# Designing a minibinder against a putative fungal oligoribonuclease

The surface covered by this binder combines a tryptophan-bearing helix, a cluster of acidic side chains, and a helix with basic residues that leads into a long loop. It belongs to a putative oligoribonuclease from Agaricomycetes. All structures and outcomes below are model-based predictions, untested by experiment.

Target sequence: MLRAPGILRHCQRLPFSAFLPKNQLTRTKRYMAKPLDFYDGPLVWVDCEMTGLNPRTDKILEIAVLITNGNLDIVDDGIQFVIRTDKKVLDGMGEWCKNQHAQSGLINACLTSPHSHKYVSKTVLAYIKKWIPYQRVGVLAGNSVHADRSFLVESMPEVVDWLHYRIVDVSSIKELSRRWYPSLGNAQLPESNHRALDDIRGSIKELQWYRDTIFKPPPPLPSPLGQPAKESSEPNAS

Starting binder, 75 residues with three helices: MRRFRRMSNRQIRRDLRFIMFDLQKRGTRSNFRKAMKFLKKLMKKGGKSNGKEIRQVMKYFRMMRRRNRSRRFRR

The predicted pose of the binder on its target:
């Protein structure tokens, strides 16, 4: 249900659309209308729910994906799928894991989901390609996302192969903050976490909080004359 | 009908690793009490061989809770 009012032209990079009057910039979030390239700095935010921690023997039960540009602006509502999972796999989980997934409703969702693993893998890849149609440009992001990546390598390798090899892990920033700013608390995030997309939105808010709290503010945008000329020595092949 | 059978050492270590990861990833504020209750039950159901590891995990979560509650005093 998308009524994209006011977005102007396809060629604009940001729906922020510097073309809008200033008094319209405070409104609700804007979704983007066009794909992202390398210079947009796209992040592919992922959160997975799993049966355990061993990517070779445990299964992904739920995956959510949400894409942002480098400024952490969300491109759309993202996607989320529960993967159909046999009862015996669910019964084999550890007790904490079973308790958490029962309480969240995920066990029942897994038993009744119409979506196979293969369908979800292909749909996730198609979603990423829709927004980032260039291989190795999107950077995987999340919280402790190396763990999610290990599962994607094992069970959805086409998704990983489409992405850059690097990651943006909010937990790395958290660890540096703990070491360099030990008196600083943590981001105050909502506790409610009944959806994987909400977990991703929480991770994005956490990274925004670190940006605003412990990173130096970005310098003011220079006048066109003073702007640094080059961003990278490698031209993109497109 | 009883609540739980005793758990093997392997099952206990699997649970410990998962709860540690889950709470580190998702935060501990609202989950702290549930985690501590679960860990206490796990100690009762496990043999003595896992008690040290479980207590170390509990100590870690108490430290994490204290850090979350520390004041963000001026700079």
């Amino acid at each position: 249900m998308l009524r994209a009012p006011g977005i102007l032209r396809h060629c604009q990079r940001l729906p922020f659309s510097a073309f809008l009057p200033k008094n319209q910039l405070t409104r609700t979030k804007r979704y983007m209308a066009k794909p992202l390239d390398f210079y947009d700095g796209p992040l592919v935010w992922v959160d997975c729910e799993m049966t355990g921690l061993n990517p070779r023997t445990d299964k992904i039960l739920e995956i959510a994906v949400l894409i942002t540009n480098g400024n952490l602006d969300i491109v759309d509502d993202g996607i989320q799928f529960v993967i159909r999972t046999d009862k015996k796999v669910l019964d084999g989980m550890g007790e904490w894991c079973k308790n958490q997934h029962a309480q969240s409703g995920l066990i029942n969702a897994c038993l009744t989901s119409p979506h196979s693993h293969k369908y979800v893998s292909k749909t996730v890849l198609a979603y990423i390609k829709k927004w980032i149609p260039y291989q190795r440009v999107g950077v995987l992001a999340g919280n402790s996302v190396h763990a999610d990546r290990s599962f994607l390598v094992e069970s959805m390798p086409e998704v990983v192969d489409w992405l850059h090899y690097r990651i943006v892990d909010v937990s790395s920033i958290k660890e540096l903050s703990r070491r360099w700013y030990p008196s600083l608390g943590n981001a105050q995030l909502p506790e409610s976490n009944h959806r994987a997309l909400d977990d991703i939105r929480g991770s994005i808010k956490e990274l925004q909080w670190y940006r605003d709290t412990i990173f130096k503010p970005p310098p003011p945008l220079p006048s066109p004359l003073g702007q640094p000329a080059k961003e990278s020595s490698e031209p993109n092949a497109s | 009908m009883r609540r739980f059978r005793r758990m093997s050492n392997r099952q206990i270590r699997r649970d410990l690793r998962f709860i540690m990861f889950d709470l580190q990833k998702r935060g501990t504020r609202s989950n702290f009490r549930k985690a501590m209750k679960f860990l206490k039950k796990l100690m009762k159901k496990g043999g003595k061989s896992n008690g040290k590891e479980i207590r170390q995990v509990m100590k870690y979560f108490r430290m994490m809770r204290r850090r979350n509650r520390s004041r963000r005093f001026r700079r």

Each round made replacements in the best binder so far, called the reference, and compared the variant with it. Only improvements were carried forward.

## Round 1: F38M

The F38M variant's affinity was estimated to be lower than that of the reference. Phe38, in binder helix 2, lay against target Glu95 and Trp96. Methionine reached both, but a flexible chain may have supported the tryptophan less well than a flat ring.

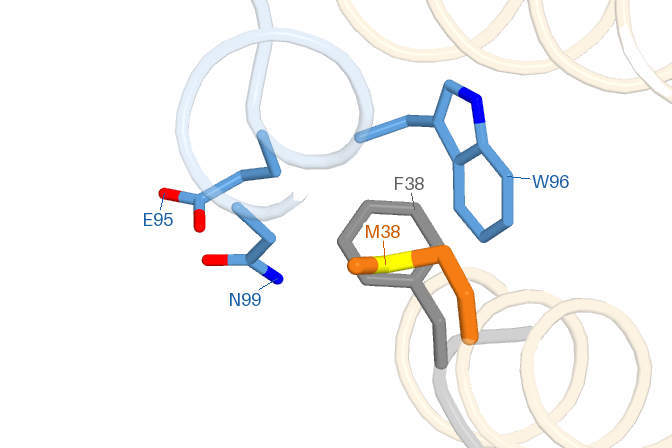
F38M beside target Glu95, Trp96 and Asn99, with the old side chain gray, the new one orange and target residues blue. Dashes in these pictures mark polar contacts in a single prediction; the text goes by what most predictions agree on, which may be fewer bonds.

## Round 2: R29F

The R29F variant brought no predicted gain or loss. Arg29, in binder helix 2, only grazed target Glu191, and phenylalanine found no lasting partner, so little seemed to be at stake.

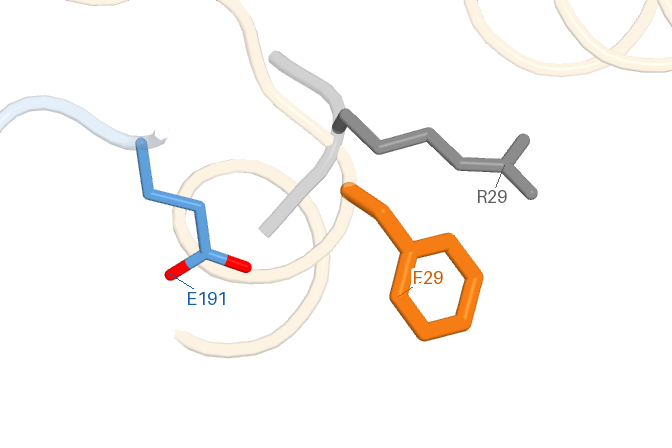
R29F near target Glu191.

## Round 3: F21K and R72E

Versus the reference, the F21K/R72E variant was predicted to be the weaker binder. Phe21, in binder helix 1, rested against target Leu53, Ser144 and Ala147, whereas lysine kept only Leu53. In the binder's tail, Glu72 lost arginine's faint contact with target Gly185. Putting a charge on a largely nonpolar patch was the likelier cause, though neither replacement was tried alone.

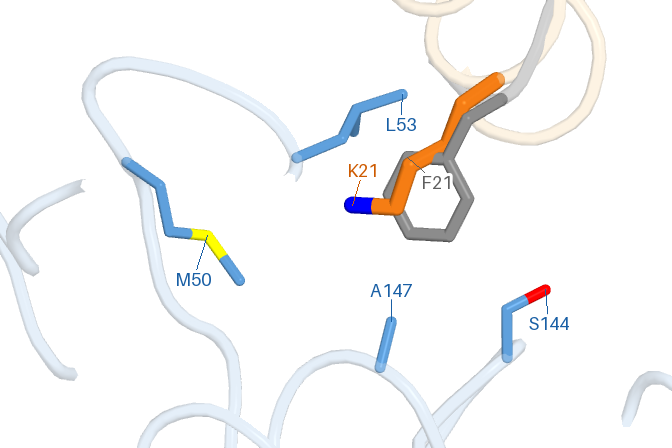
F21K with target Met50, Leu53, Ser144 and Ala147.

## Round 4: R17D

R17D against the reference gave the variant the advantage in predicted binding, and it became the new reference. Arginine and aspartate at this helix 1 position both merely brushed target Leu53. Elsewhere, binder Gln24 gained a backbone hydrogen bond to target Lys174. The local contacts did not explain the gain; perhaps aspartate eased repulsion within this arginine-rich binder.

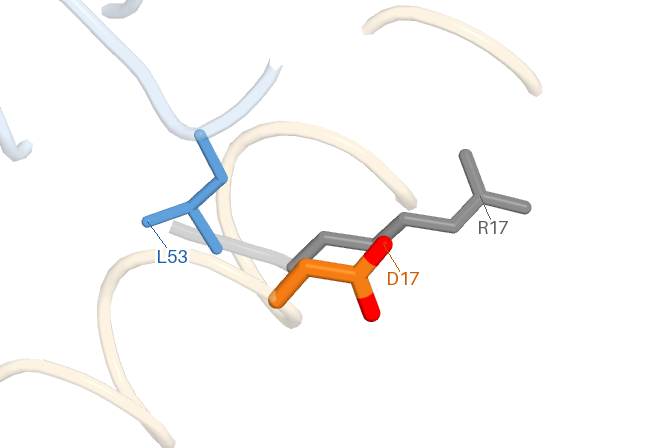
R17D near target Leu53.

## Round 5: S30H and R71S

The S30H/R71S variant, modelled with the target, seemed no different as a binder. His30, in binder helix 2, leaned on target Glu191, which serine had hardly reached. In the tail, Arg71 had lain against target Leu184 and Gly185; serine kept Gly185 and hydrogen-bonded to Gln188 and the Asn186 backbone. These bonds may only have offset the lost packing.

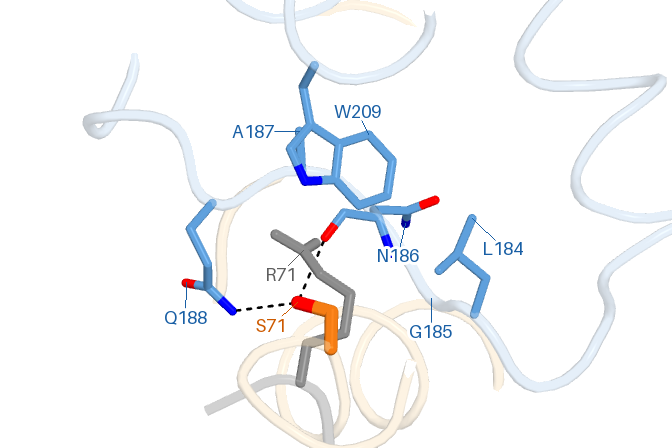
R71S along target Leu184 to Gln188, with Trp209.

## Round 6: I19V

The binder bearing I19V was predicted to engage the target as tightly as the reference did. Both branched side chains touched target Trp96 from helix 1, suggesting that isoleucine's extra carbon was dispensable.

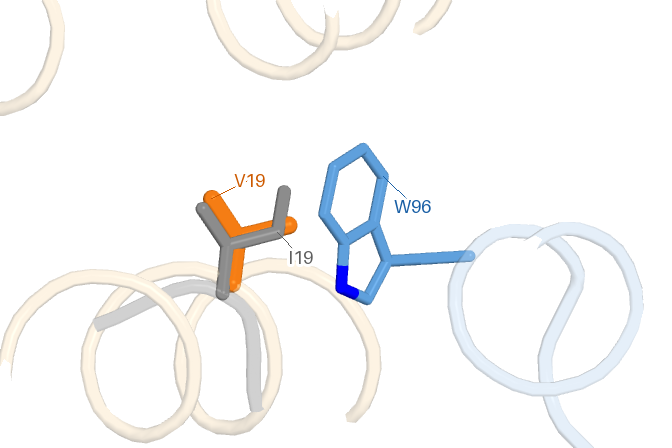
I19V beside target Trp96.

## Round 7: F38V

The F38V variant's affinity was estimated to fall below that of the reference. Valine still met target Trp96 but no longer reached Glu95. As in round 1, a nonaromatic side chain apparently covered this helix less well.

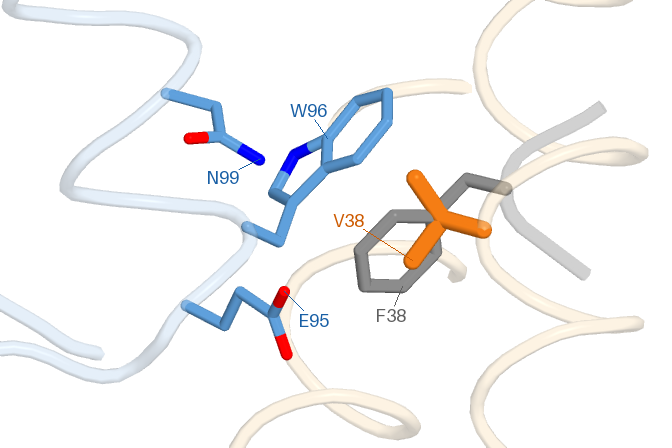
F38V with target Glu95, Trp96 and Asn99.

## Round 8: F18I and R26Y

The F18I/R26Y variant was dropped, with worse predicted binding. Both positions lay in binder helix 1. Isoleucine kept phenylalanine's contacts with target Leu53, Trp96 and Cys97 but lost Gly52. Arg26 had formed salt bridges with target Asp47, Glu49 and Asp199, while tyrosine simply rested against Asp199. Removing a positive charge from this acidic cluster plausibly mattered most, although the effects were not separated.

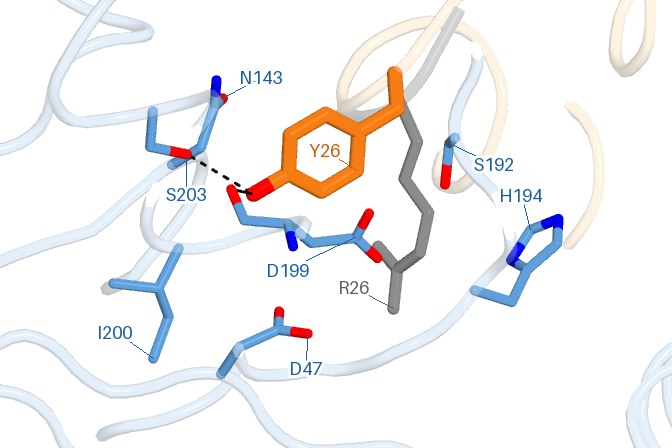
R26Y among target residues including Asp47, Asn143, His194 and Asp199.

## Round 9: S30H

Versus the reference, the S30H variant was predicted to be an equally good binder. Alone, histidine held no lasting contact, and serine's marginal touch on target Glu191 seemed to be worth little.

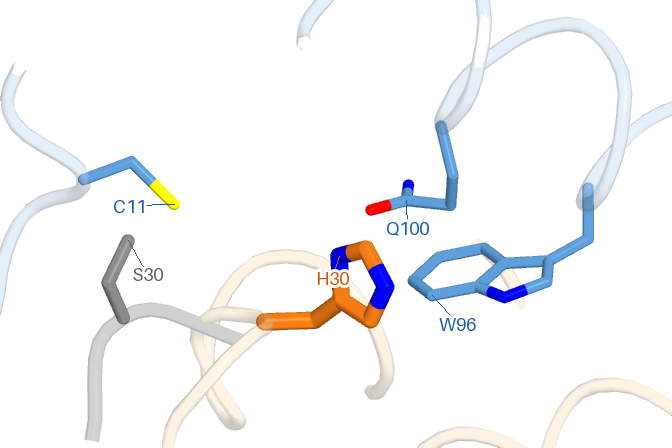
S30H with target Cys11, Trp96 and Gln100, the old binder overlaid on the new pose.

## Round 10: R2Y and F38M

R2Y with F38M against the reference was a tie in predicted binding. Near the binder's N-terminus, Tyr2 lost arginine's glancing contact with target Glu95, while Met38 again met Glu95 and Trp96. The contacts did not explain why methionine was tolerated here; both Tyr2 and the inherited Asp17 distinguished this variant from that of round 1.

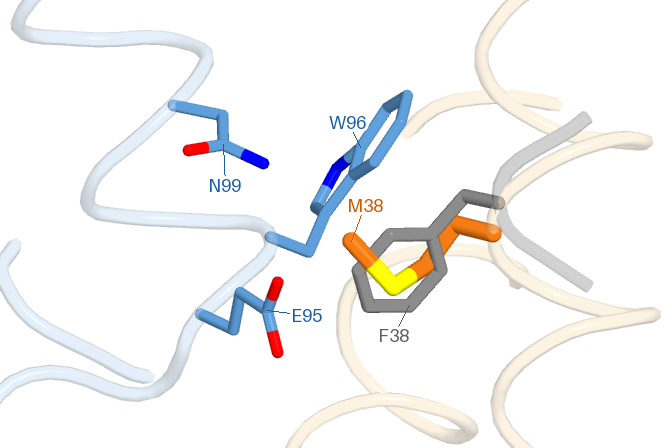
F38M next to target Glu95, Trp96 and Asn99.

## Round 11: R67W

Modelled in the complex, the R67W variant appeared to bind about as well as the reference. Arg67, in binder helix 3, lay against the like-charged target Arg178. Tryptophan removed that pairing and touched both Arg178 and Pro182, so any repulsion had probably been modest.

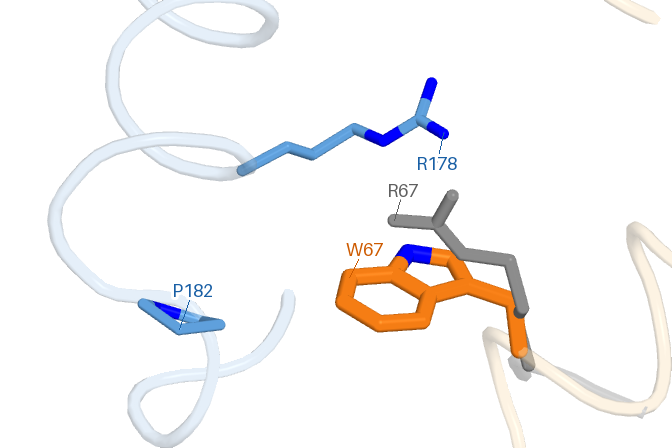
R67W with target Arg178 and Pro182, the old binder overlaid on the new pose.

## Round 12: M64E

The binder bearing M64E was predicted to engage the target more tightly, and it became the reference. Met64, in helix 3, had no regular partner. Glutamate formed salt bridges with target Lys174 and Arg178 and a hydrogen bond to Asn186, whose backbone also paired with that of binder Arg67. Matching this basic patch with an acid most likely supplied the gain.

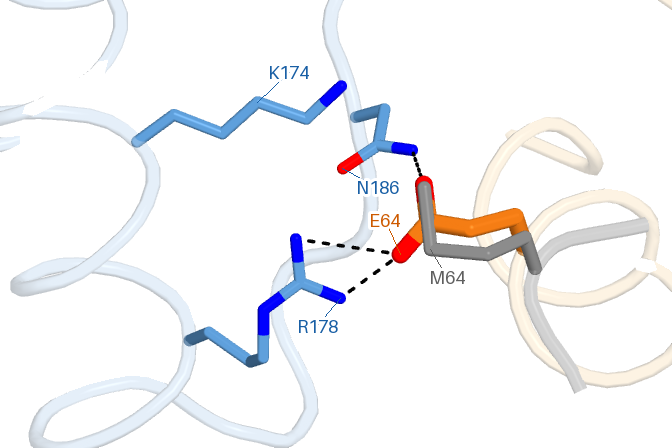
M64E with target Lys174, Arg178 and Asn186.

## Round 13: D15E and R71S

The D15E/R71S variant's affinity was estimated to be higher than that of the reference, and both replacements were carried forward. Glu15, in binder helix 1, preserved aspartate's contact with target Gly94 and Glu95 and its hydrogen bonds to the Glu95 and Trp96 backbone. An acid suits these exposed amides at the start of a helix. Ser71 bonded to the target Asn186 backbone, where Arg71 had by then lost contact. Since R71S had brought no gain alongside S30H, and D15E was never tried alone, the credit remained with the pair.

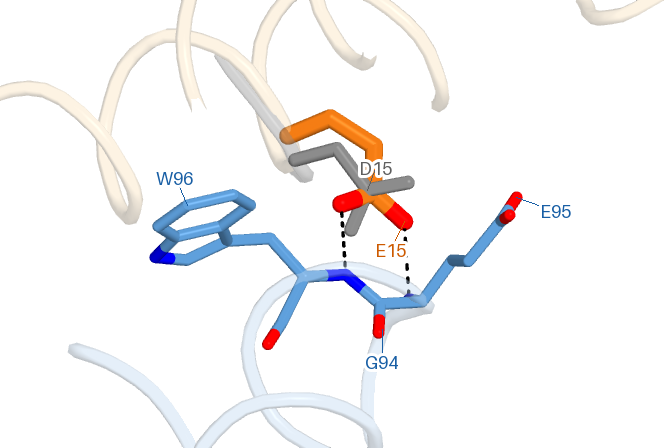
D15E with target Gly94, Glu95 and Trp96.

## Round 14: T28M

The T28M variant offered neither gain nor loss in computed binding. Neither side chain at this helix 2 position stayed in touch with the target, so the added nonpolar surface apparently went unused.

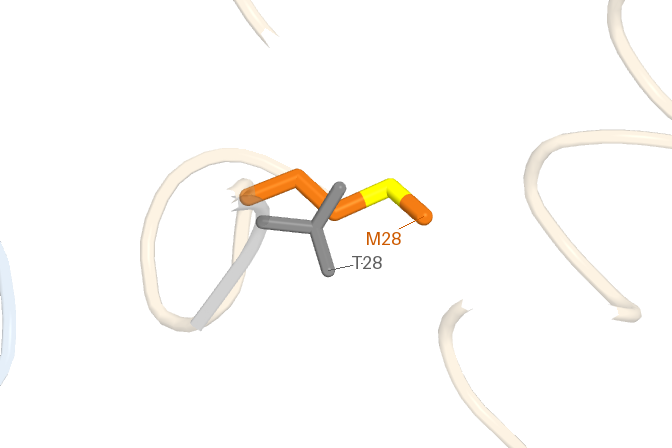
T28M, with no target residue close enough to draw.

## Round 15: R14W and F38I

Versus the reference, the R14W/F38I variant was predicted to be a far weaker binder. Arg14, in binder helix 1, had hydrogen-bonded to the target Gly92 backbone, and Phe38 had covered target Glu95 and Trp96. The variant could not be placed reliably, so its contacts were unknown. Disturbing both sides of the Trp96 helix may have been too much, but neither replacement could be singled out.

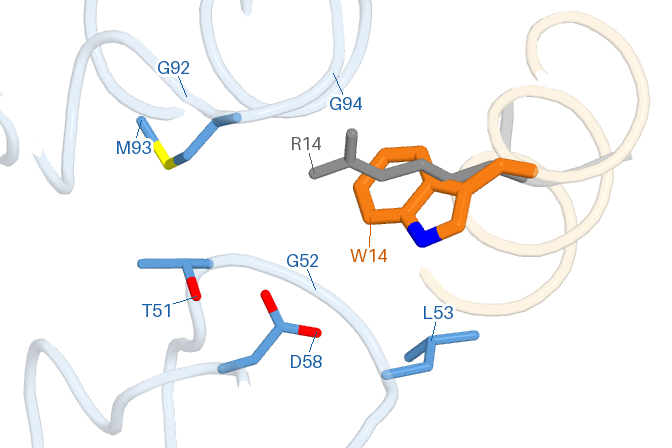
R14W near target Thr51 to Leu53, Asp58 and Gly92 to Gly94, the variant overlaid on the earlier design's pose.

## Round 16: S30H

S30H against the updated reference came out level in predicted binding. Histidine, like serine, just skimmed target Glu191, consistent with a peripheral position.

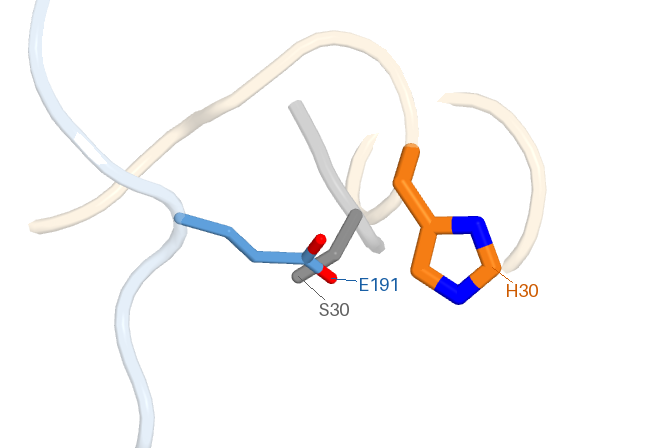
S30H near target Glu191.

## Round 17: D22W and K41N

The modelled D22W/K41N variant seemed to bind much like the reference. Asp22, in binder helix 1, had hydrogen-bonded to target Trp96 but sat near the like-charged Glu49. Tryptophan instead nestled against target Trp96 and Gln100. In helix 2, Asn41 lost lysine's salt bridge to target Glu95. Gains and losses may have cancelled.

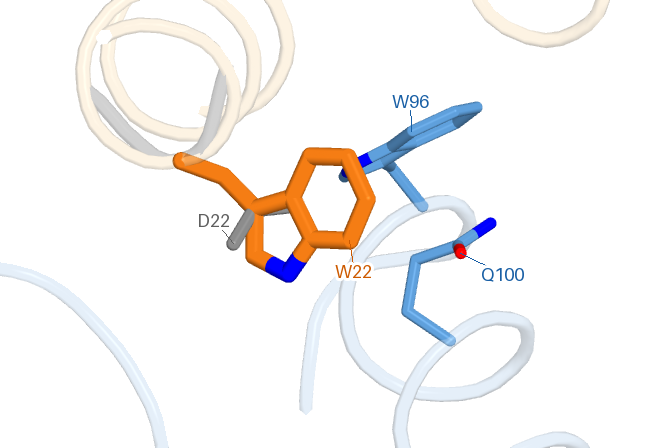
D22W with target Trp96 and Gln100.

## Round 18: R10A

The binder bearing R10A was expected to hold the target as tightly as the reference did. This helix 1 position had no persistent target contact before or after, which probably explained its tolerance.

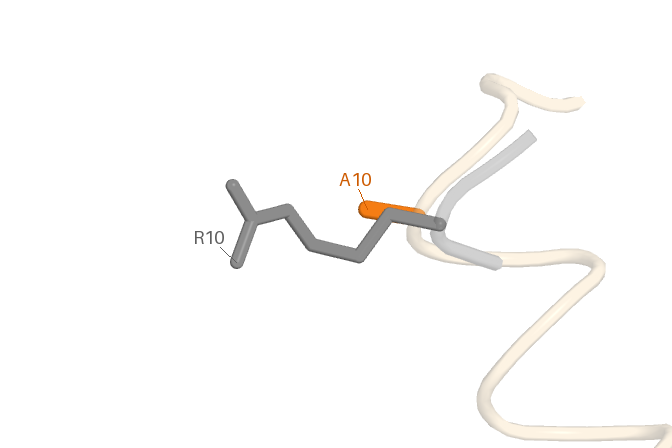
R10A, with no target residue within drawing range.

## The best design and what the target favored

The best design came from round 13 and carried D15E, R17D, M64E and R71S. It had a confidently modelled interface and was predicted to bind far better than the start.

Final binder: MRRFRRMSNRQIRRELDFIMFDLQKRGTRSNFRKAMKFLKKLMKKGGKSNGKEIRQVMKYFRMERRRNRSSRFRR

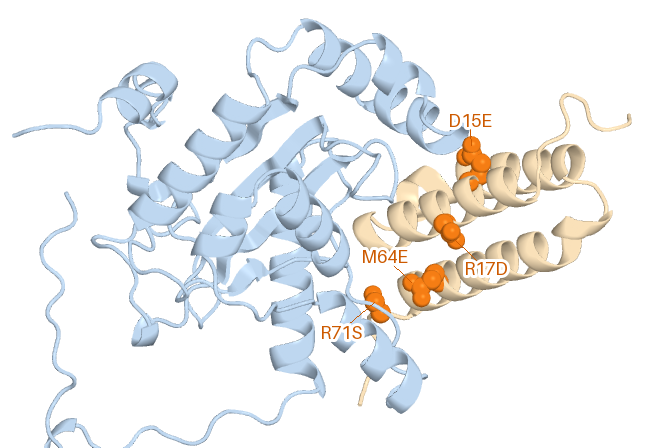
The final complex, with the target pale blue, the binder pale orange and side chains differing from the start as orange spheres.

The predictions favored nonpolar cover around target Trp96 and Leu53, supplied by binder Phe18, Phe21, Phe38 and a branched residue at 19. Binder Arg14 and Glu15 added bonds to the neighboring target backbone.

Charges were best matched patch by patch. Binder Lys25 and Arg26 served the acidic cluster of target Asp47, Glu49, Asp148 and Asp199, while binder Glu64 suited target Lys174 and Arg178. Binder Arg67, Asn68 and Ser71 hydrogen-bonded to target Asn186. Aspartate was preferred over arginine at binder position 17, for unclear reasons.

The predictions argued against shrinking Phe38 and, from paired replacements only, against losing the rings at 18 and 21 or the arginines at 14 and 26. Replacements at the peripheral binder positions 10, 28, 29 and 30 offered little.